# Substitutions in a minibinder against Paenibacillus guanylate kinase

The starting design is an 82-residue minibinder modelled against guanylate kinase from Paenibacillus. All structures and outcomes here are computed predictions, not measurements.

Target: MSGPSGSGKTSLMRRIMSNEVVSFTTRAPRPGEVEGVDYTYIDKNTFEELLKNDGLAEFATYGDESYGITAEEFSNKIARGNAFAIVNIDGKEQLERLWENTVSIFVYTSGEEAKGRMVNRGDADASVAKRLSTFTDELNNMSFYDYVVENPNGDFEKTIETIKEILRAEGVIL

Starting design: QSLADRLAGITDEDERRAAIRALMALIESLIAALEPPDDGEYPSWSNRPDPATGEPDLRPFAKFARREFQEMLDELRARLAQ

Co-folded model of the target and the binder:
């Protein structure tokens, strides 16, 4: 899902469940971001200590910055009851190896497009081929999740109700 | 090379149209491999196997994929008109 930082899937799930597994990051907070809400902000030395001491439930590194979930955060939130986490497919698989009782949901946002992408005719023609390649990768990825949910044009209200129905059926929420 | 890279580099009109038609044929073959759509509306679906059959119900996936592929075909047809 694309959208502003700290929105999208997190915003959807916060409307549904309160027990959030908060991710860490090694990057500095951006203006408006709040410690313990948007991320747990750790430095790279702390990350390396967690990695060395098996203190990570999942992680990924992008350039010079790392993201993930500490084992402590995961354990603390699971001890409170059912919890949610926002992860990519690699994070999902890491958590599934750690914890058997998961429900995975892939959210597909339809209607999104590359605004202002057309420079010339060739770029416009190439955009469909790129969309095809991206879409076939997404089809493969979504096959590894328990559920797939559509979020048409970011219509959050319908998507929230759909996710609630899934979670009720799984006994995750009332 | 990706198909997107090849399309971006084409300046000859006949080559451009042929490349677009080749891409359309590929997408048509992908659609043909999917189950025909039903009347159902599927804002979500489960990939879990149905206990009764042992297989997941692929109708919602097929309808979703067909719709997206058809949108790509429609855009390519519009590009041929340019």
């Amino acid at each position: 899902m694309s959208g502003p930082s700290g929105s999208g899937k997190t915003s959807l799930m916060r409307r549904i469940m309160s027990n959030e597994v908060v991710s860490f990051t090694t990057r500095a907070p951006r203006p408006g971001e709040v410690e313990g809400v948007d991320y747990t902000y750790i430095d790279k030395n702390t990350f390396e200590e967690l990695l060395k001491n098996d203190g990570l439930a999942e992680f990924a590194t992008y350039g010079d910055e790392s993201y993930g979930i500490t084992a402590e955060e995961f354990s603390n939130k699971i001890a409170r009851g059912n919890a949610f986490a926002i992860v990519n497919i690699d994070g999902k698989e890491q958590l599934e190896r750690l914890w058997e009782n998961t429900v995975s949901i892939f959210v597909y946002t339809s209607g999104e497009e590359a605004k202002g992408r057309m420079v010339n005719r060739g770029d416009a023609d190439a955009s469909v081929a790129k969309r095809l390649s991206t879409f076939t990768d997404e089809l493969n990825n979504m096959s590894f999740y328990d559920y797939v949910v559509e979020n048409p044009n970011g219509d959050f209200e319908k998507t929230i109700e759909t996710i609630k129905e899934i979670l009720r059926a799984e006994g995750v929420i009332l | 090379q990706s198909l997107a890279d090849r399309l971006a580099g084409i300046t000859d009109e006949d080559e451009r149209r042929a490349a677009i038609r080749a891409l359309m044929a590929l997408i048509e073959s992908l659609i043909a491999a999917l189950e025909p759509p039903d009347d159902g509306e599927y804002p979500s679906w489960s990939n879990r196997p149905d206990p009764a059959t042992g297989e997941p119900d692929l109708r919602p996936f097929a309808k979703f994929a067909r719709r997206e592929f058809q949108e790509m075909l429609d855009e390519l047809r519009a590009r041929l008109a340019q």

Binder residues run up to 82, and every residue named with a higher number is the target's. The binder's short strand, around Trp45, pairs with the target strand at Val148, with Asn47 and Arg48 gripping the adjoining loop. Helix 3 lays Phe61, Phe64, Phe69 and Met72 on a hydrophobic target face that includes Leu132, Phe135 and Leu139. Helices 1 and 2 cover the region around Asp125 and Ala129.

## Trial 1: P43H, F64L, R79L

P43H, F64L and R79L are together predicted to be neutral. His43 keeps proline's backbone hydrogen bond to target Glu150 and reaches Lys158. The smaller Leu64 gives up Leu139 but still meets Tyr108, Phe135 and Met142, while Leu79 packs where arginine did. The starting design remains the working design.

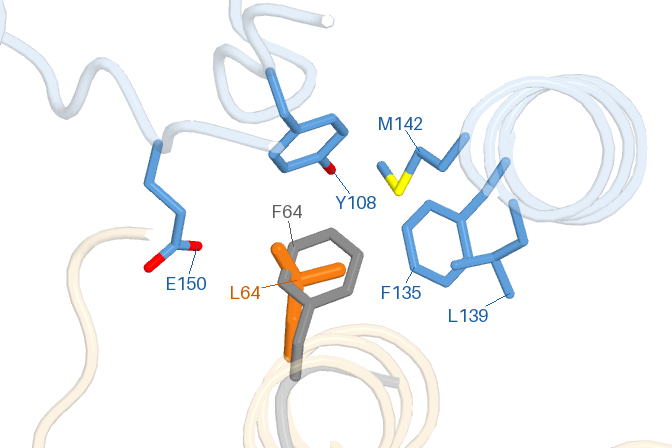
F64L beside target Tyr108, Phe135, Leu139 and Met142, with the old side chain gray, the new one orange and target residues blue. The close-ups each come from a single predicted structure, whose polar contacts are dashed; some don't hold up in repeat predictions, and the text doesn't count them.

## Trial 2: S46Y, F64Y, E75F

With S46Y, F64Y and E75F, predicted affinity falls sharply. In helix 3, Tyr64 loses target Phe135, Leu139 and Met142, perhaps because its hydroxyl suits that nonpolar patch poorly. Tyr46 only grazes Tyr147, where serine packed, and Phe75 adds Ala124. None is kept.

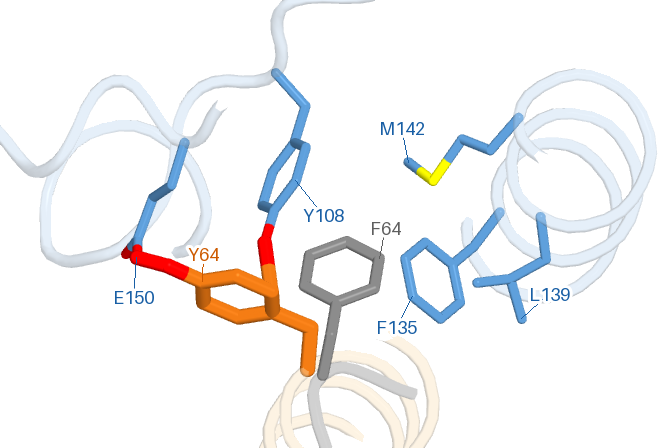
F64Y with target Tyr108, Phe135, Leu139 and Met142.

## Trial 3: L26E, S46G, E68M

The calculation disfavors L26E, S46G and E68M. Met68 still packs on target Phe135 but cannot make glutamate's hydrogen bond to Tyr108 or salt bridge to Arg131. Gly46 loosens from Tyr147 and may make the strand more flexible. Position 26 stays marginal to the interface.

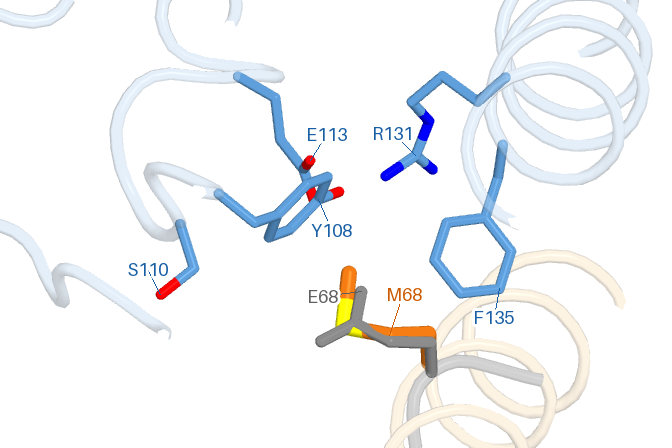
E68M near target Tyr108, Arg131 and Phe135.

## Trial 4: P43E, F64Y, R79L

P43E, F64Y and R79L are predicted to impair binding. Glu43 gains a salt bridge to target Lys158, and Tyr64 this time keeps its hydrophobic partners, so their loss is no general explanation for tyrosine's results. Leu79 packs as arginine did, but helix 2 loses Arg121. The cause is unclear.

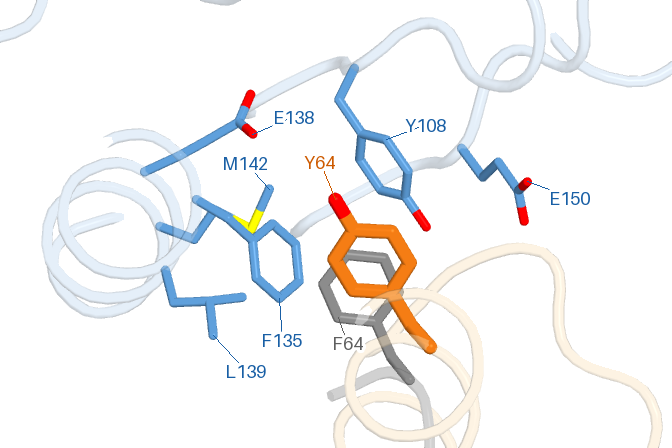
F64Y among target Tyr108, Phe135, Leu139 and Met142.

## Trial 5: A4V, E13D, L76K

A4V, E13D and L76K are predicted to destabilize the complex severely. No reliable pose emerges, so only the old contacts offer clues. Valine may crowd the spot where Ala4 met target Ala126, Ala129 and Lys130. Lys76 puts a charge where leucine touched Val128, and Asp13 shortens Arg121's salt-bridge partner.

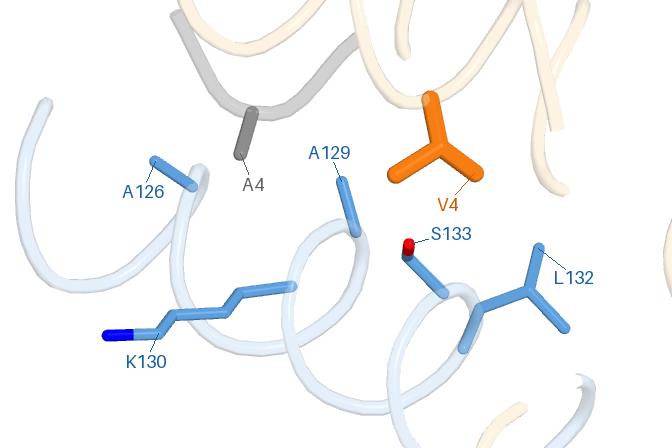
A4V laid onto the earlier design's pose, by target Ala126, Ala129 and Lys130.

## Trial 6: T11E, F61M, F64L

T11E, F61M and F64L are predicted to improve binding. Phe61 touched only target Leu139, whereas flexible Met61 also reaches Met142 and Ser143. Leu64 retains Tyr108, Phe135 and Met142, and Ala65 gains Phe135. Replacing both rings may let helix 3 settle better, though neither change is isolated. Loop residue Glu11 makes no lasting contact. All three enter the working design.

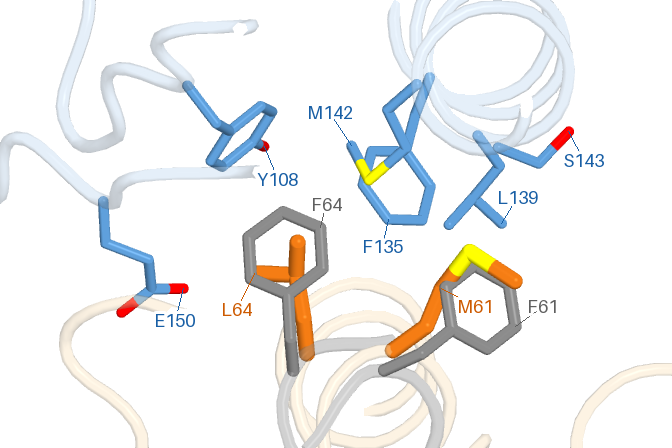
F61M and F64L with target Tyr108, Phe135, Leu139, Met142 and Ser143.

## Trial 7: R21E, P43H, R79L

Predicted affinity holds level with R21E, P43H and R79L. Position 21 stays off the interface, His43 again adds target Lys158, and Leu79 retains Ala124 and Asp125. Glu13 loses its salt bridge to Arg121. The working design is unchanged.

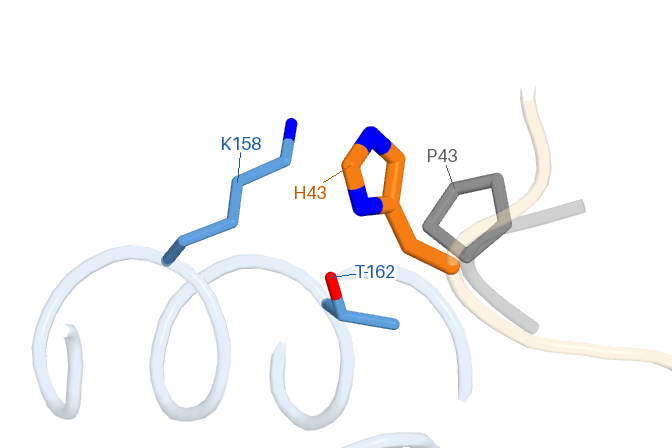
P43H near target Lys158 and Thr162.

## Trial 8: R16Y, W45F, F69L

The calculation strongly disfavors R16Y, W45F and F69L. Tyr16 replaces a salt bridge to target Asp125 with a hydrogen bond. Leu69 only brushes Leu132, where phenylalanine covered Leu132, Phe135 and Thr136. Phe45 preserves the strand contacts at Val148, so lost charge and helix packing are the likelier causes.

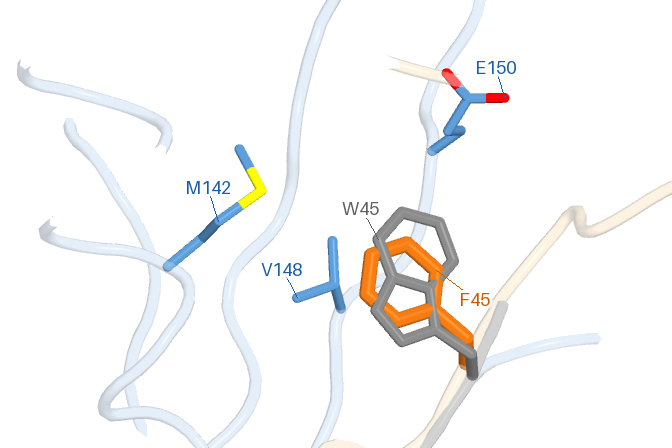
W45F beside target Met142, Val148 and Glu150.

## Trial 9: A4E, E13D, S44Y

A4E, E13D and S44Y leave predicted affinity about the same and are not retained. On the strand, Tyr44 extends serine's contact with target Val149 to Tyr147, Thr162 and Ile166, and hydrogen-bonds to Glu165. Glu4 and Asp13 disengage, as do Leu3 and Leu7. Gains and losses may cancel.

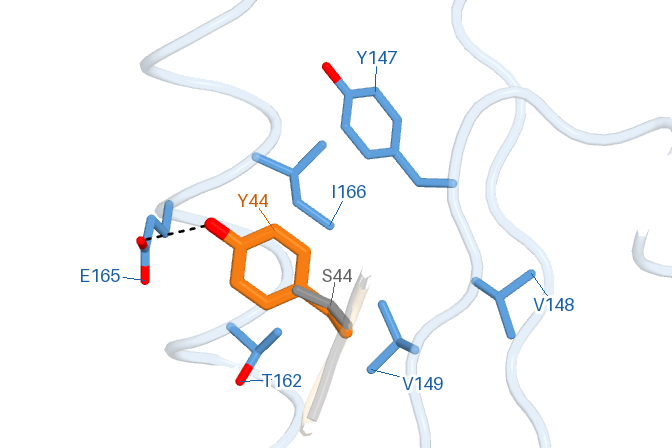
S44Y with target Tyr147, Val149, Thr162, Glu165 and Ile166.

## Trial 10: L23I, P43N, A65S

The set L23I, P43N and A65S is predicted to be neutral and is left behind. Asn43 keeps the backbone bond and adds target Lys158 and Thr162. Branched Ile23 loosens from Ala129, and polar Ser65 loses Leu139, possibly offsetting that addition.

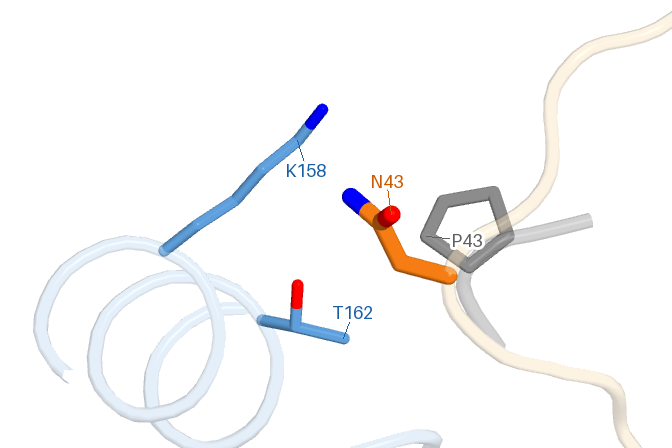
P43N beside target Lys158 and Thr162.

## Trial 11: R16Y, S46W, N47W

R16Y, S46W and N47W are predicted to be highly deleterious. Trp47 packs on target Tyr147 but loses asparagine's hydrogen bonds to the backbone of Met142, Tyr145 and Asp146. Trp46 shifts to Met142 and Val148, and Pro43 unpairs from Glu150, suggesting that the bulky rings displace the strand. Tyr16 again forfeits the Asp125 salt bridge.

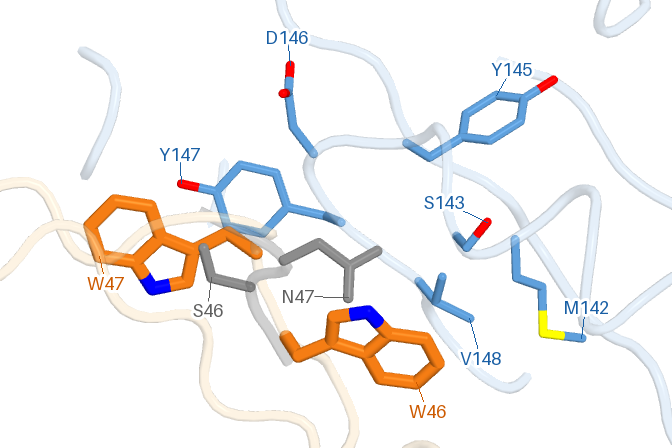
S46W and N47W with target Met142, Tyr145, Asp146, Tyr147 and Val148.

## Trial 12: R16F, S44L, F69Q

Predicted affinity falls with R16F, S44L and F69Q. Phe16 touches target Asp125 but cannot pair with its charge, and polar Gln69 scarcely reaches Leu132 and Phe135. Leu44 trades Val149 for Tyr147 and Ile166, while Pro43 loses its backbone bond. Any of these could contribute.

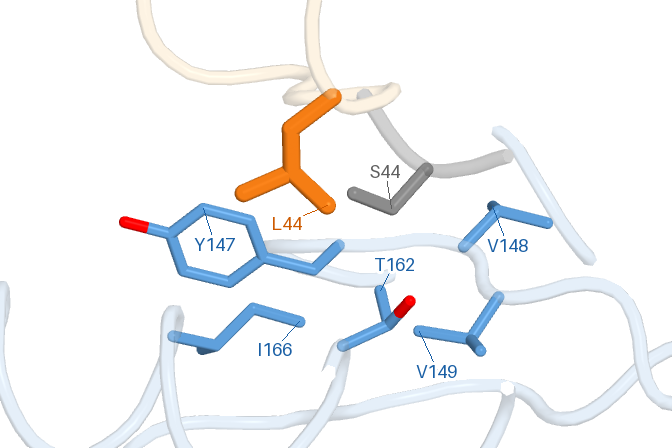
S44L near target Tyr147, Val149 and Ile166.

## Trial 13: R16Y, I20P, W45M

R16Y, I20P and W45M are predicted to impair binding greatly. Tyr16 leaves target Asp125 altogether. Pro20 packs there but probably distorts helix 2, since proline lacks a backbone NH. Helix 1 moves toward Thr136, Leu139 and Asn140, although Met45 preserves the pairing with Val148.

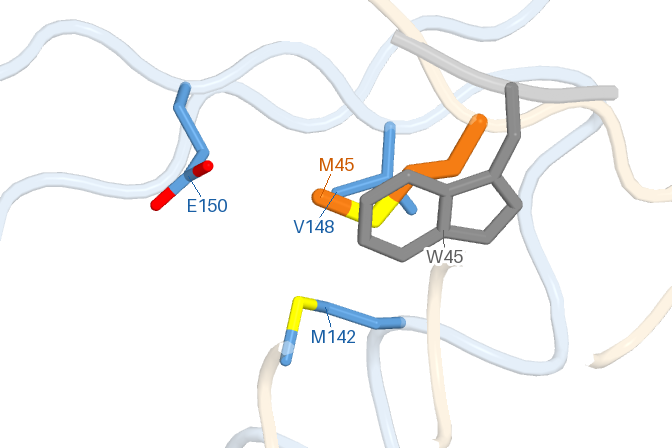
W45M with target Met142, Val148 and Glu150.

## Trial 14: L3W, S44V, N47W

L3W, S44V and N47W are predicted to destabilize the complex. Trp47 keeps a hydrogen bond to target Met142 but loses those to Tyr145 and Asp146. It packs on Met142 and Ser143, apparently displacing Met61 from both. Trp3 loosens from Ala129, while Val44 adds Thr162 and Ile166.

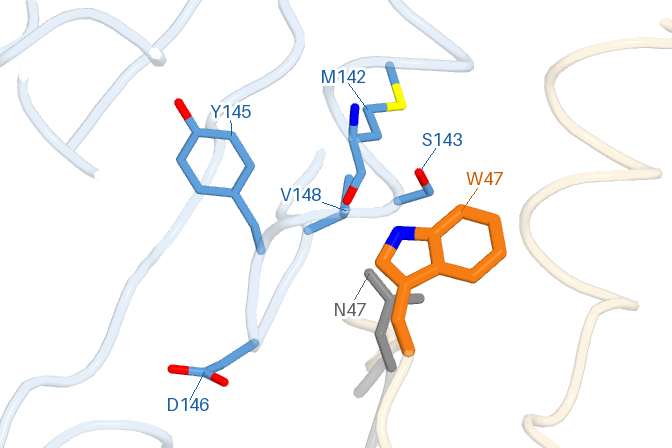
N47W by target Met142, Ser143, Tyr145 and Asp146.

## Trial 15: I20V, L26E, R79L

I20V, L26E and R79L are predicted to be beneficial. In helix 2, Val20 packs on target Asp125, which isoleucine only grazed. Leu76 also gains Asp125, Glu75 takes over the Arg131 salt bridge from Glu71, and Arg16 no longer sits near the like-charged Arg121. Glu26 and Leu79 keep their predecessors' contacts, and both appeared earlier in sets without a gain. A closer fit around Asp125 is plausible, but no substitution can be singled out. All three join the working design.

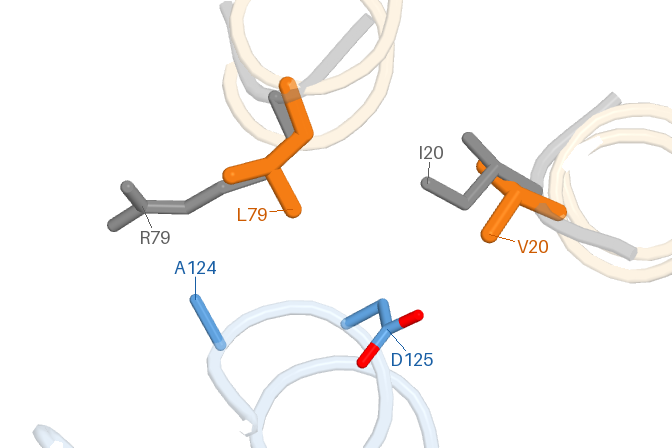
I20V and R79L beside target Ala124 and Asp125.

## Trial 16: R16H, R67H, E75Q

With R16H, R67H and E75Q, predicted affinity drops steeply. Each removes salt bridging: Arg16 to target Asp123 and Asp125, Arg67 to Glu150, and Glu75 to Arg131. Histidine, shorter and mostly uncharged, manages a hydrogen bond to Asp125 from position 16 and no stable contact from 67. Glu68 picks up Arg131, apparently without making up the loss.

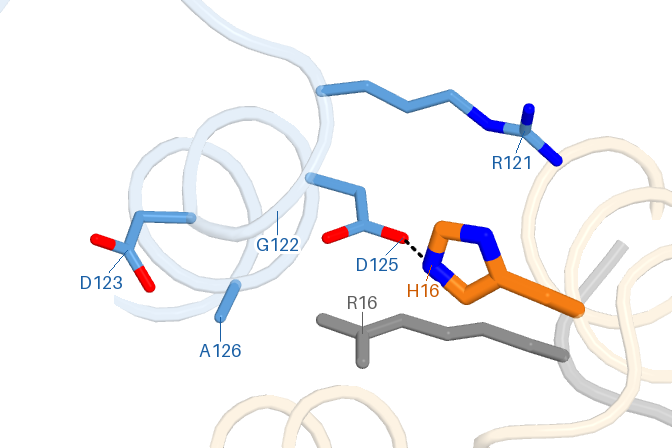
R16H near target Arg121, Asp123 and Asp125.

## Trial 17: R48E, F69L, E71M

R48E, F69L and E71M are disfavored by the calculation. Reversing the charge at loop position 48 removes salt bridges to target Asp146 and Glu170 and probably adds repulsion. Leu69 holds Phe135 but loses Leu132 and Leu139. Met71 gives up only a faint contact with Arg131.

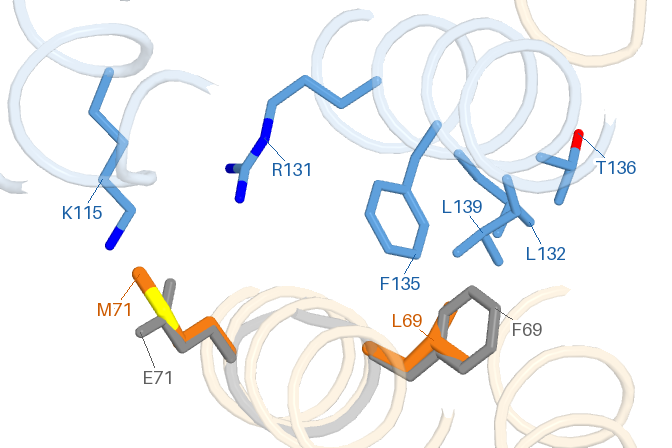
F69L and E71M with target Arg131, Leu132, Phe135 and Leu139.

## Trial 18: S44D, W45Y, L79F

S44D, W45Y and L79F are predicted to be deleterious. Tyr45 keeps its backbone bond to target Val148 but now packs toward Tyr147, Thr162, Glu165 and Ile166. Charged Asp44 leaves Val149 and Pro43 unpairs from Glu150, suggesting a disturbed strand. Phe79 matches leucine's contacts. None is kept.

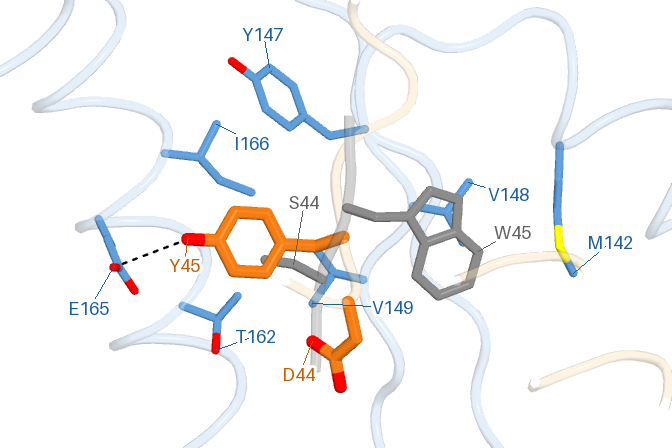
S44D and W45Y with target Tyr147, Val148, Val149, Glu165 and Ile166.

## The final design

The best design comes from trial 15 and carries T11E, I20V, L26E, F61M, F64L and R79L. Its interface is modelled with confidence, and its predicted binding is much better than the starting design's.

Final design: QSLADRLAGIEDEDERRAAVRALMAEIESLIAALEPPDDGEYPSWSNRPDPATGEPDLRPMAKLARREFQEMLDELRALLAQ

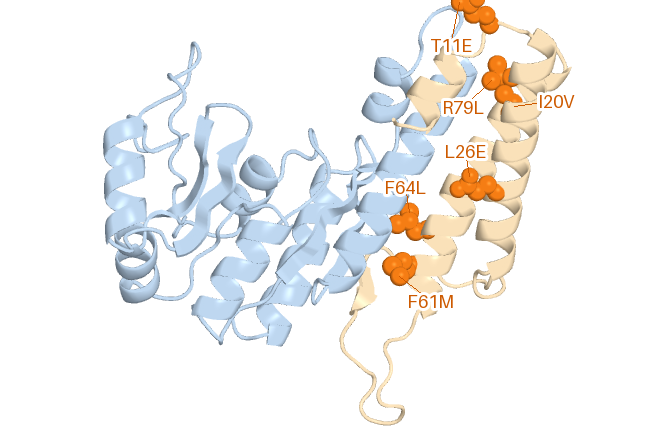
The whole final complex, with the target pale blue, the binder pale orange and side chains that differ from the start as orange spheres.

## What this target wants

Because substitutions came in groups, these preferences are inferences. Against the target's hydrophobic face, the predictions favor nonpolar helix 3 residues: methionine at 61 with leucine at 64, and phenylalanine at 69. Met72 and Leu76 extend that packing toward Val128.

They also favor intact strand pairing with target Val148 and Glu150, with serine at 46 and asparagine at 47 to bond to the loop backbone. Position 43 accepts histidine or asparagine. Arginines at 16, 48 and 67 suit the target's acidic patches, while Glu68 serves Tyr108 and Glu75 serves Arg131. Valine at 20 and leucine at 79 fit beside Asp125.

The calculation disfavors sets that remove Arg16, Arg48 or Arg67, replace Phe69 or Trp45, put tyrosine at 64, crowd 46 or 47 with large rings, or place proline within helix 2. Extra side-chain contacts near Lys158 and Ile166 never came with a predicted gain.